# Nanobody design against a Brachyspira pulli glycosyltransferase family 8 protein

Target sequence: MIEMNICLACDNNYAKYMGTAIASILKNSLEDEKIIFHLIDGGITKENKEKILSLKSIKECEIKFYTPDIEMYNEWFEKATFKGYLSPAMYYRLSISTLIPNVDTILYLDSDIVVTGSLKELFLMDIENYYAIVVEHPKSLVGNIADKYFCSGFLLINNKLWKESNIEKQFNEYFNNNYKTIMGDQDILNGVLKDKVKFLDEKWSFFAEKSYHYEEPDLNNAIIIQYPGSEKPMGED

Starting nanobody (the binder), numbered sequentially like the target: QVQLQESGGGLVQPGGSLRLSCAASGTNIRYHLMGWYRQAPGKERELVASINSKGVTNYAESVEGRFTISRDNVKNTLYLQMNSLKPEDTAMYYCRDGRTGSWGQGTQVTVSS

Predicted starting complex, target first:
């Protein structure tokens, strides 16, 4: 049995997408995978939690809910110049080491993804010398390694190092120094984790949107498919 | 490779108007979160305006009501219409692709009598 700790986060508007993501993970899992979902709950209704819990019928798994500091991240959202179509829930992944302290390695995934294969290989990787394993954002590939920019929607986190380094304090400091500049959590993660990450092949976080590619995207080899950009009109408000 | 090229900066009197352009190549910006930033001498770079793929805009409080961000999907160009310009709007203005983290080289705006 390979223990696989997977974190997703959302408010109630995104609970439906989180359920779809969880279902796709379970349907593509193998019999030797022990999956534990750690769900950061930004105000998910009891009805939607019951729907999420019903997904255990697809495959035996554990599902745990965690309450973030909603008030603090609401204050961050109001203070930052960038608000856009996003919600304070975009920041919740920054609290993983505080909310989920007893897990040494955890995979964070955005709630609006689809999984098409087993994630087991990720949990067999050696993460010891990295704070996270990430995927480079498409079109940043022109730069060199020092200028790479990664997607915040896929983070294989060395939570042991995040805890030991008190990484959340560093995220807080970065926000306080840059709240007029940042475009959400992705800028914070790229700023704090610069030179501390390992980059993986895009199959682990493949952007379906045509604008991210020089040529027509080929989804046949992707294992995690990201649907980034503007959310559905009713999803983010 | 993604390239962002700003233009349209210059010297203008207080109360005047300028329209900045950011021509993009190597990507299609209609699907991206895009933004205009500015950096005045001796100050930190700050986000001035942003626009997402659905056309939802966001503005810094200091420019709201005076500046308008827009995008031309045919020309693959981002715009910033700046009206009622003030001396405190004097800065280097940068285009940014918020999805990829890419920056333009900047265009100078100087508001001076």
């Amino acid at each position: 049995m390979i223990e696989m700790n997977i974190c997703l986060a959302c408010d109630n508007n995104y609970a439906k997408y989180m359920g779809t993501a969880i279902a796709s993970i379970l349907k593509n899992s193998l019999e030797d995978e022990k999956i534990i979902f750690h769900l950061i709950d930004g105000g998910i209704t009891k009805e939607n939690k019951e729907k999420i819990l019903s997904l255990k019928s697809i495959k035996e798994c554990e599902i745990k809910f965690y309450t973030p500091d909603i008030e603090m991240y609401n204050e961050w959202f109001e203070k930052a110049t960038f608000k856009g179509y996003l919600s304070p829930a975009m920041y919740y992944r920054l609290s993983i080491s505080t909310l989920i302290p007893n897990v040494d390695t955890i995979l964070y995934l955005d709630s609006d993804i689809v999984v098409t294969g087993s994630l087991k290989e990720l949990f067999l990787m050696d993460i010891e010398n990295y704070y996270a394993i990430v995927v480079e954002h498409p079109k940043s590939l022109v730069g060199n390694i020092a200028d790479k920019y990664f997607c915040s929607g896929f983070l294989l986190i060395n939570n042991k190092l995040w805890k030991e380094s008190n990484i959340e304090k560093q995220f807080n400091e970065y926000f306080n120094n840059n709240y007029k500049t940042i475009m959400g959590d992705q800028d914070i993660l790229n700023g704090v984790l610069k030179d501390k990450v390992k980059f993986l092949d895009e199959k682990w976080s493949f952007f379906a949107e045509k604008s991210y590619h020089y040529e027509e995207p080929d989804l046949n080899n992707a294992i995690i498919i990201q649907y980034p950009g503007s959310e559905k009109p009713m999803g983010e408000d | 490779q993604v390239q962002l090229q700003e233009s349209g900066g210059g010297l203008v009197q207080p109360g005047g108007s300028l329209r900045l352009s950011c021509a993009a190549s190597g990507t299609n910006i209609r699907y991206h979160l895009m933004g205009w930033y500015r950096q005045a001498p001796g100050k930190e770079r700050e986000l001035v305006a942003s626009i997402n793929s659905k056309g939802v805009t966001n503005y810094a409080e200091s420019v709201e009501g005076r500046f308008t961000i827009s995008r031309d999907n045919v020309k693959n160009t981002l715009y910033l219409q700046m009206n009622s310009l003030k001396p405190e709007d004097t800065a280097m203005y940068y285009c940014r692709d918020g999805r990829t983290g890419s920056w333009g080289q900047g265009t100078q705006v100087t508001v001076s009598s």

All structures and binding outcomes here were predicted, and none came from measurement.

## CDR2 and the target's 81–85 loop

The first mutant, H32N+V56K+N58D, performed about as well in silico as the starting sequence, which remained the parent. Binder K56 reached target G84 and Y85, and D58 added hydrogen bonds to the backbone of target K83 and G84. However, binder N32 lost the histidine's hydrogen bond to target S211 and its contact with Y212. Gains and losses may have cancelled.

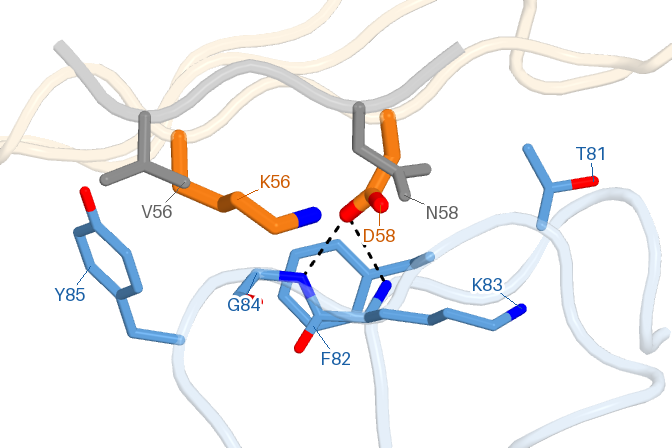
N58D and V56K beside target residues 81–85, with old side chains in gray, new ones in orange and the target's residues in blue. Each close-up shows one of several predicted models, with close polar atoms joined by dashes; a bond that most other predictions lack is treated as absent in the text.

N58V+G98I+T100K was predicted to be severely damaging and was discarded. No reliable complex emerged, so the cause was uncertain. Binder N58 had rested against target K83, while CDR3 residues G98 and T100 had grazed the target near M183 and K139, respectively. Isoleucine may have needed too much room, and lysine may have been repelled by target K139.

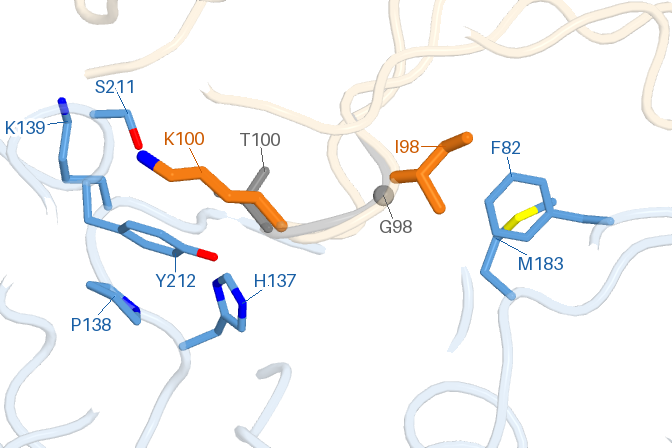
T100K and G98I with target F82, H137, P138, K139, M183, S211 and Y212.

With G26S+S53D+N58S, the modelled interface improved, and this mutant became the parent sequence. Binder S58 stayed against target K83 and gained a hydrogen bond to its backbone, a plausible benefit of a short polar side chain. Yet D53 lost the serine's hydrogen bond to target S230, S26 only brushed target V142, and binder N28 left target S211. The contacts did not clearly account for the gain.

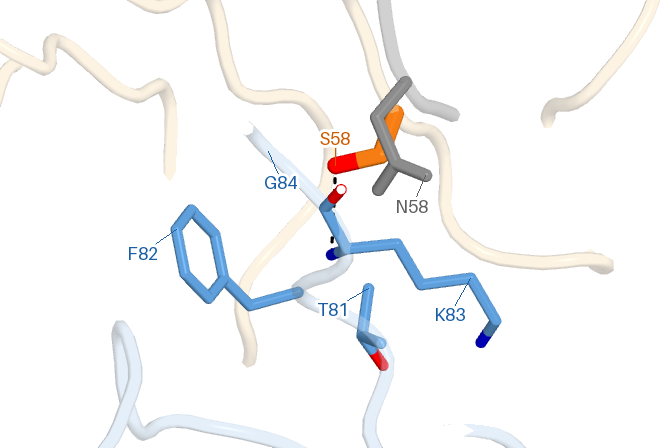
N58S beside target T81, F82, K83 and G84.

## Around target F82, Y85 and M183

S50T+N52K+G98S underperformed badly in silico, leaving the parent unchanged. In the parent, binder S50 lay against target F82, N52 touched target Y85 and hydrogen-bonded to the G84 backbone, and G98 skimmed target Y149, M183 and Q186. The mutant could not be placed with confidence. Every change added bulk, so crowding was one possible explanation.

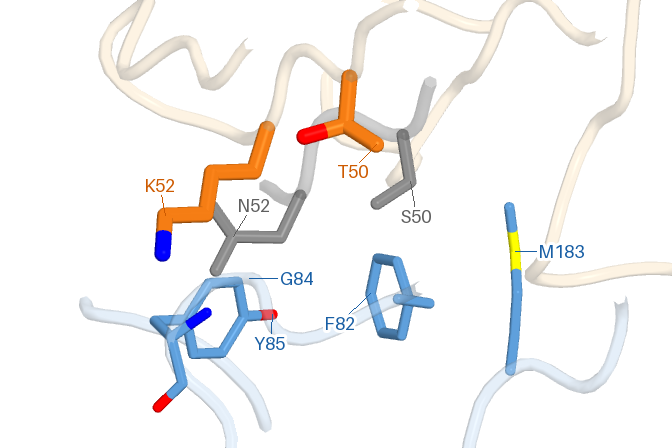
N52K and S50T with target F82, G84, Y85 and M183.

The modelled interface deteriorated sharply with S26Q+L33K+S102K, which was dropped. Binder L33 had sat against the nonpolar side chains of target F82 and M183, whereas S26 and S102 had little or no contact. Putting a charge on that hydrophobic patch was the likeliest problem, although no dependable binding mode was available to check this.

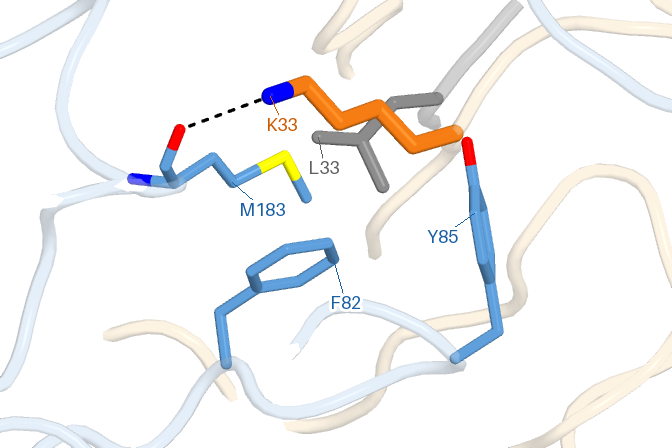
L33K beside target F82, Y85 and M183.

T27E+G35D+S50D was predicted to be highly damaging and was not kept. Binder T27 had made no lasting contact, but G35 had been close to target M183 and S50 had touched target F82. The mutant's placement was unresolved. Carboxylates are costly to remove from water, so the aspartates probably suited these nonpolar neighbours poorly.

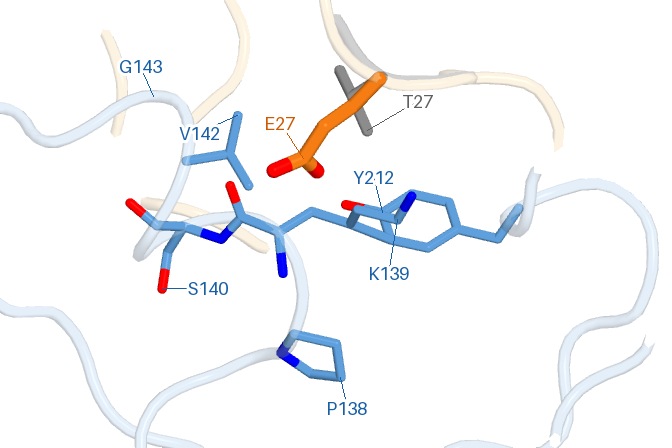
T27E near target P138, K139, S140, V142, G143 and Y212, with the mutant laid onto the parent's pose.

## CDR3 and target D187

R96H fell far below the parent in silico and was rejected. Binder R96 had formed a salt bridge with target D187, and without it no convincing complex was predicted. Histidine is shorter and mostly uncharged at neutral pH, so it probably could not replace that pairing. This lone change showed how heavily the model depended on the arginine.

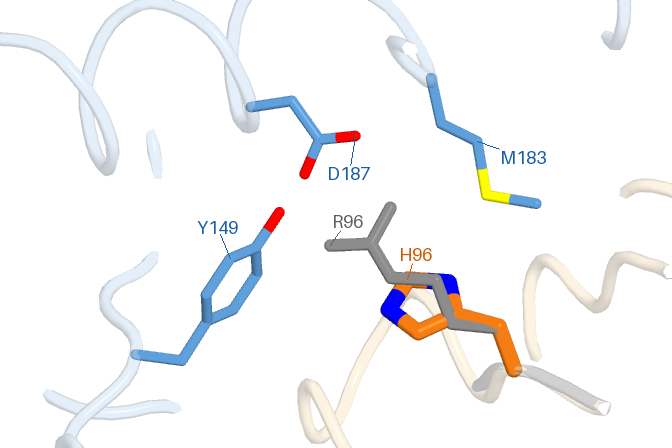
R96H with target Y149, M183 and D187, with the mutant laid onto the parent's pose.

## CDR1 contacts

L33M+Y59W+S102T was predicted to be tolerated but offered no advantage, so the parent stood. Binder M33 kept target F82 but lost M183, W59 grazed target T81 as the tyrosine had, and T102 came near target K139 and S140. Elsewhere, binder T27 and N28 gained contacts with target S211, while binder R99 lost a salt bridge to target E209. These exchanges appeared to balance.

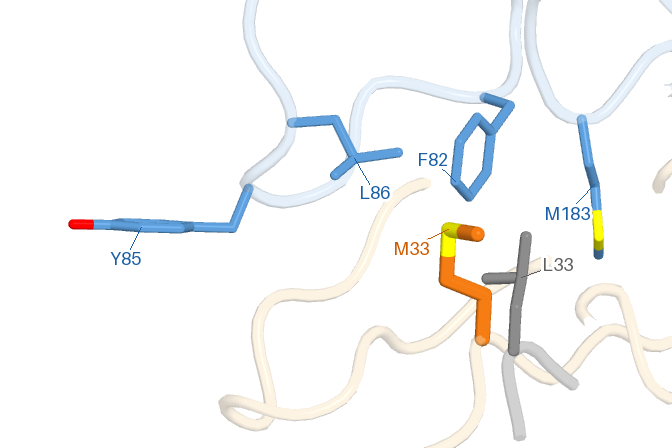
L33M beside target F82, Y85, L86 and M183.

T27Y outperformed the parent in silico and replaced it. Binder T27 had lacked any persistent contact, and the tyrosine made only a glancing one with target S211. The gain belonged to this change, but so faint a contact did little to explain it. Later models placed the ring against target K139, suggesting that its longer reach helped.

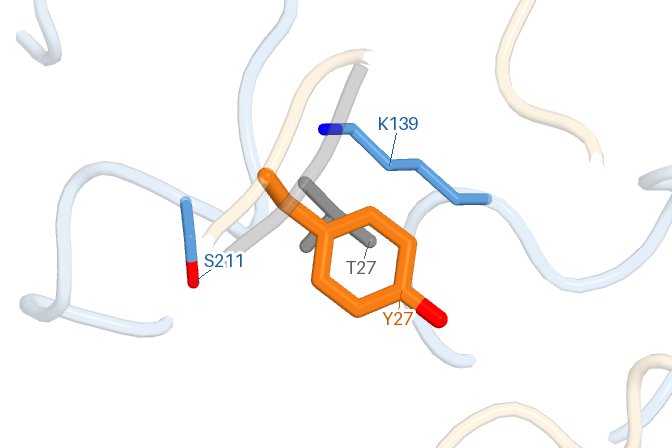
T27Y near target K139 and S211, with the old binder laid onto the new pose.

L33F left the modelled interface about as good as before and was not adopted. Binder F33 retained the leucine's contacts with target F82 and Y85 but lost M183. Binder S50 gained contact with target F82, while binder D53 lost a hydrogen bond to the target S230 backbone, present in this parent's model. The patch seemed to accept an aromatic ring without rewarding it.

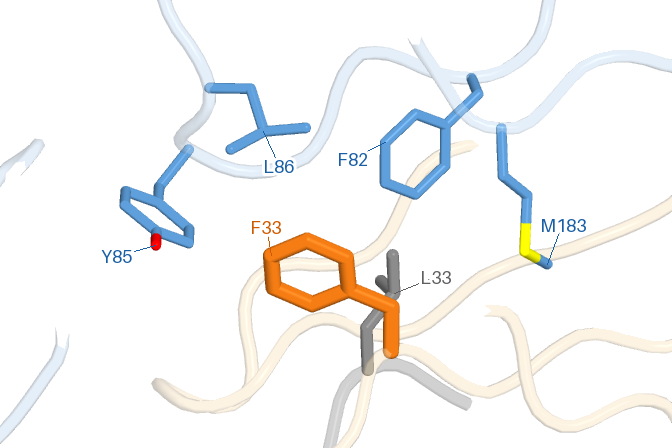
L33F beside target F82, Y85, L86 and M183.

## The CDR2 and CDR3 polar contacts and their neighbours

S58D+R99N+G101S was predicted to be advantageous and became the parent sequence. Binder D58 extended the serine's hydrogen bonding from the target K83 backbone to G84 and also touched F82. N99 preserved the arginine's main-chain bonds to target H137 and Q186 and added a hydrogen bond to Y212, while S101 settled against target Y149.

Binder H32 also gained a bond to the target S211 backbone and binder V56 met target G84, though binder L33 left target Y85. The gain may have been shared among the changes, especially as D58 had made the same contacts in the first mutant without a net benefit.

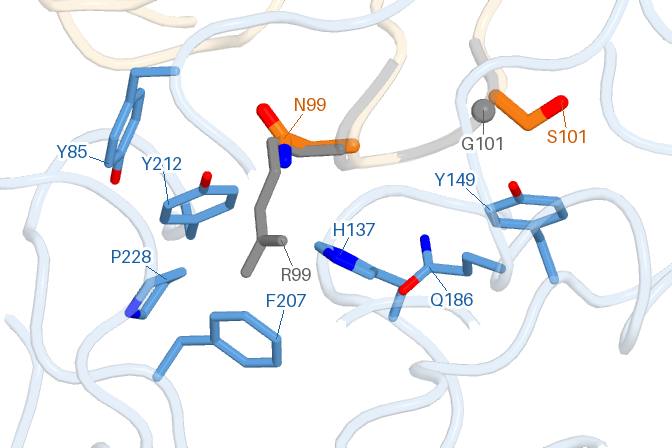
R99N and G101S with target Y85, H137, Y149, Q186, F207, Y212 and P228.

With S26G+L33Q+D53K, the modelled interface deteriorated, and the parent was retained. Binder K53 formed a salt bridge with target E209 but gave up the aspartate's hydrogen bonds to S230. Polar Q33 kept target F82 but lost M183, and position 26 remained peripheral. Binder V2 gained target L141, while binder K54 left target S230 and binder H32 lost its bond to the target S211 backbone. The new contacts apparently did not repay these losses.

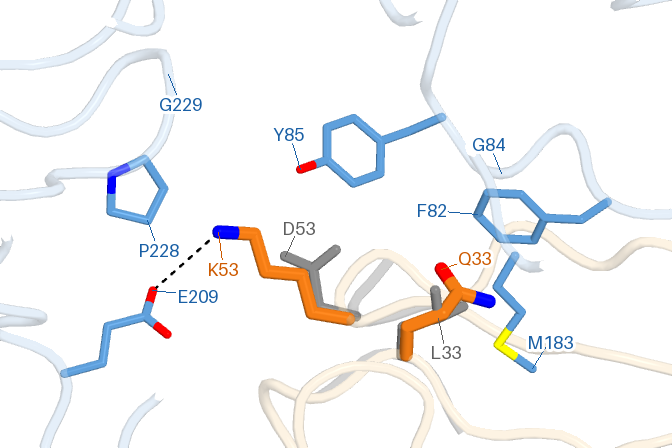
D53K and L33Q with target F82, G84, Y85, M183, E209, P228 and G229.

D53S+D58G+N99S underperformed in silico and was set aside. Binder S53 no longer hydrogen-bonded to target S230, and G58 lost its hold on target residues 82–84. S99 kept target H137 and Y212 but lost the main-chain bond to Q186. New contacts from binder R30 to target S211 and binder S50 to target F82 seemed insufficient to offset the thinner polar network.

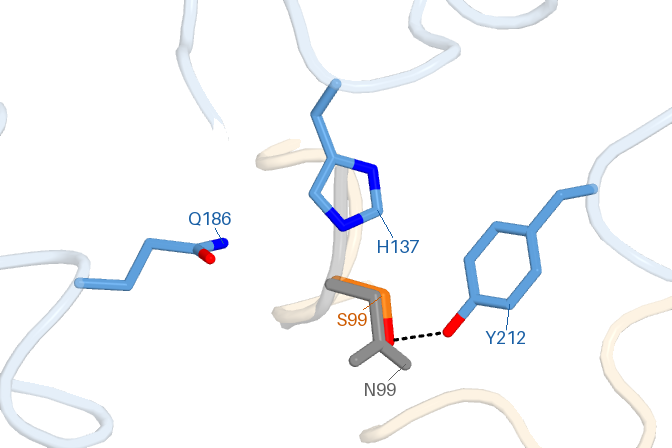
N99S with target H137, Q186 and Y212.

Y27H+L33I+S101D was predicted to be damaging and was not carried forward. Binder H27 lost the tyrosine's contact with target K139, while I33 still touched target F82 and M183, and D101 still touched target Y149. Binder H32, V56 and N99 lost their links to the target's S211 backbone, G84 and Q186, respectively. The smaller ring, the branched isoleucine or the added charge could each have contributed.

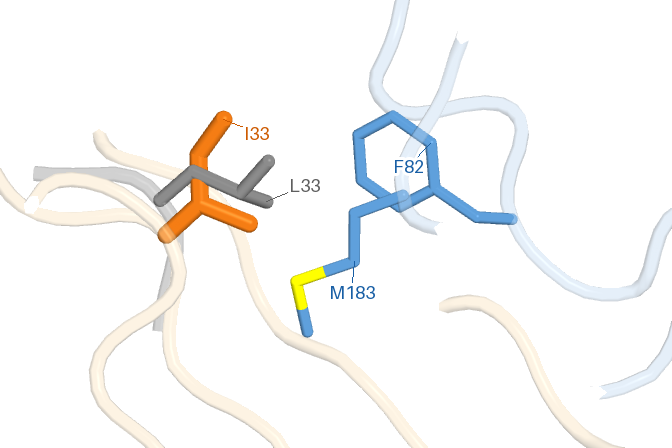
L33I beside target F82 and M183.

## What the target wants from a binder

The best design carried G26S+T27Y+S53D+N58D+R99N+G101S. It far outperformed the starting nanobody in silico, and its interface was predicted with confidence.

Best sequence: QVQLQESGGGLVQPGGSLRLSCAASSYNIRYHLMGWYRQAPGKERELVASINDKGVTDYAESVEGRFTISRDNVKNTLYLQMNSLKPEDTAMYYCRDGNTSSWGQGTQVTVSS

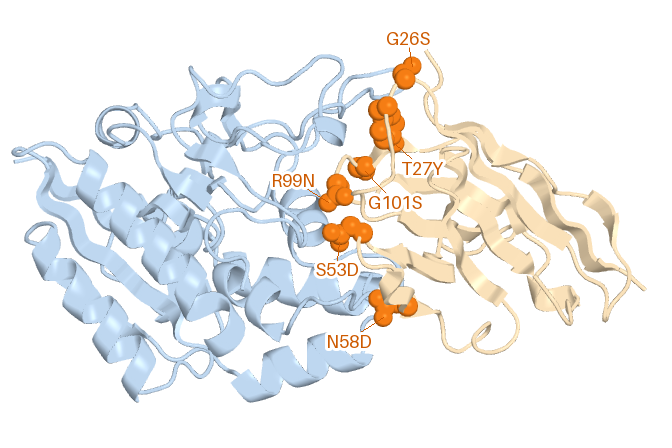
The whole final complex, with the target in pale blue, the binder in pale orange and side chains that differ from the start as orange spheres.

The predictions favored arginine at binder position 96, opposite target D187, and tyrosine at 27, near target K139. Both preferences were shown by single changes. At binder 33 they favored a hydrophobic side chain against target F82 and M183, with leucine sufficient and phenylalanine tolerated. Framework residues Y37, R45 and L47, which were never varied, held target residues 180, 181 and 183, with L47 also touching T81 and F82.

Around this core, the models favored compact polar residues, on evidence from combined changes. Binder D58 bonded to the target's K83–G84 backbone, D53 to target S230, H32 to target S211, and N99 to target H137, Q186 and Y212. Binder N52 and S101 lay against target Y85 and Y149, respectively.

The predictions argued most directly against replacing binder R96 with histidine. More tentatively, they disfavored charges at binder 33, 35 and 50, extra bulk at 52 and 98, and the loss of a hydrogen-bonding side chain at 58.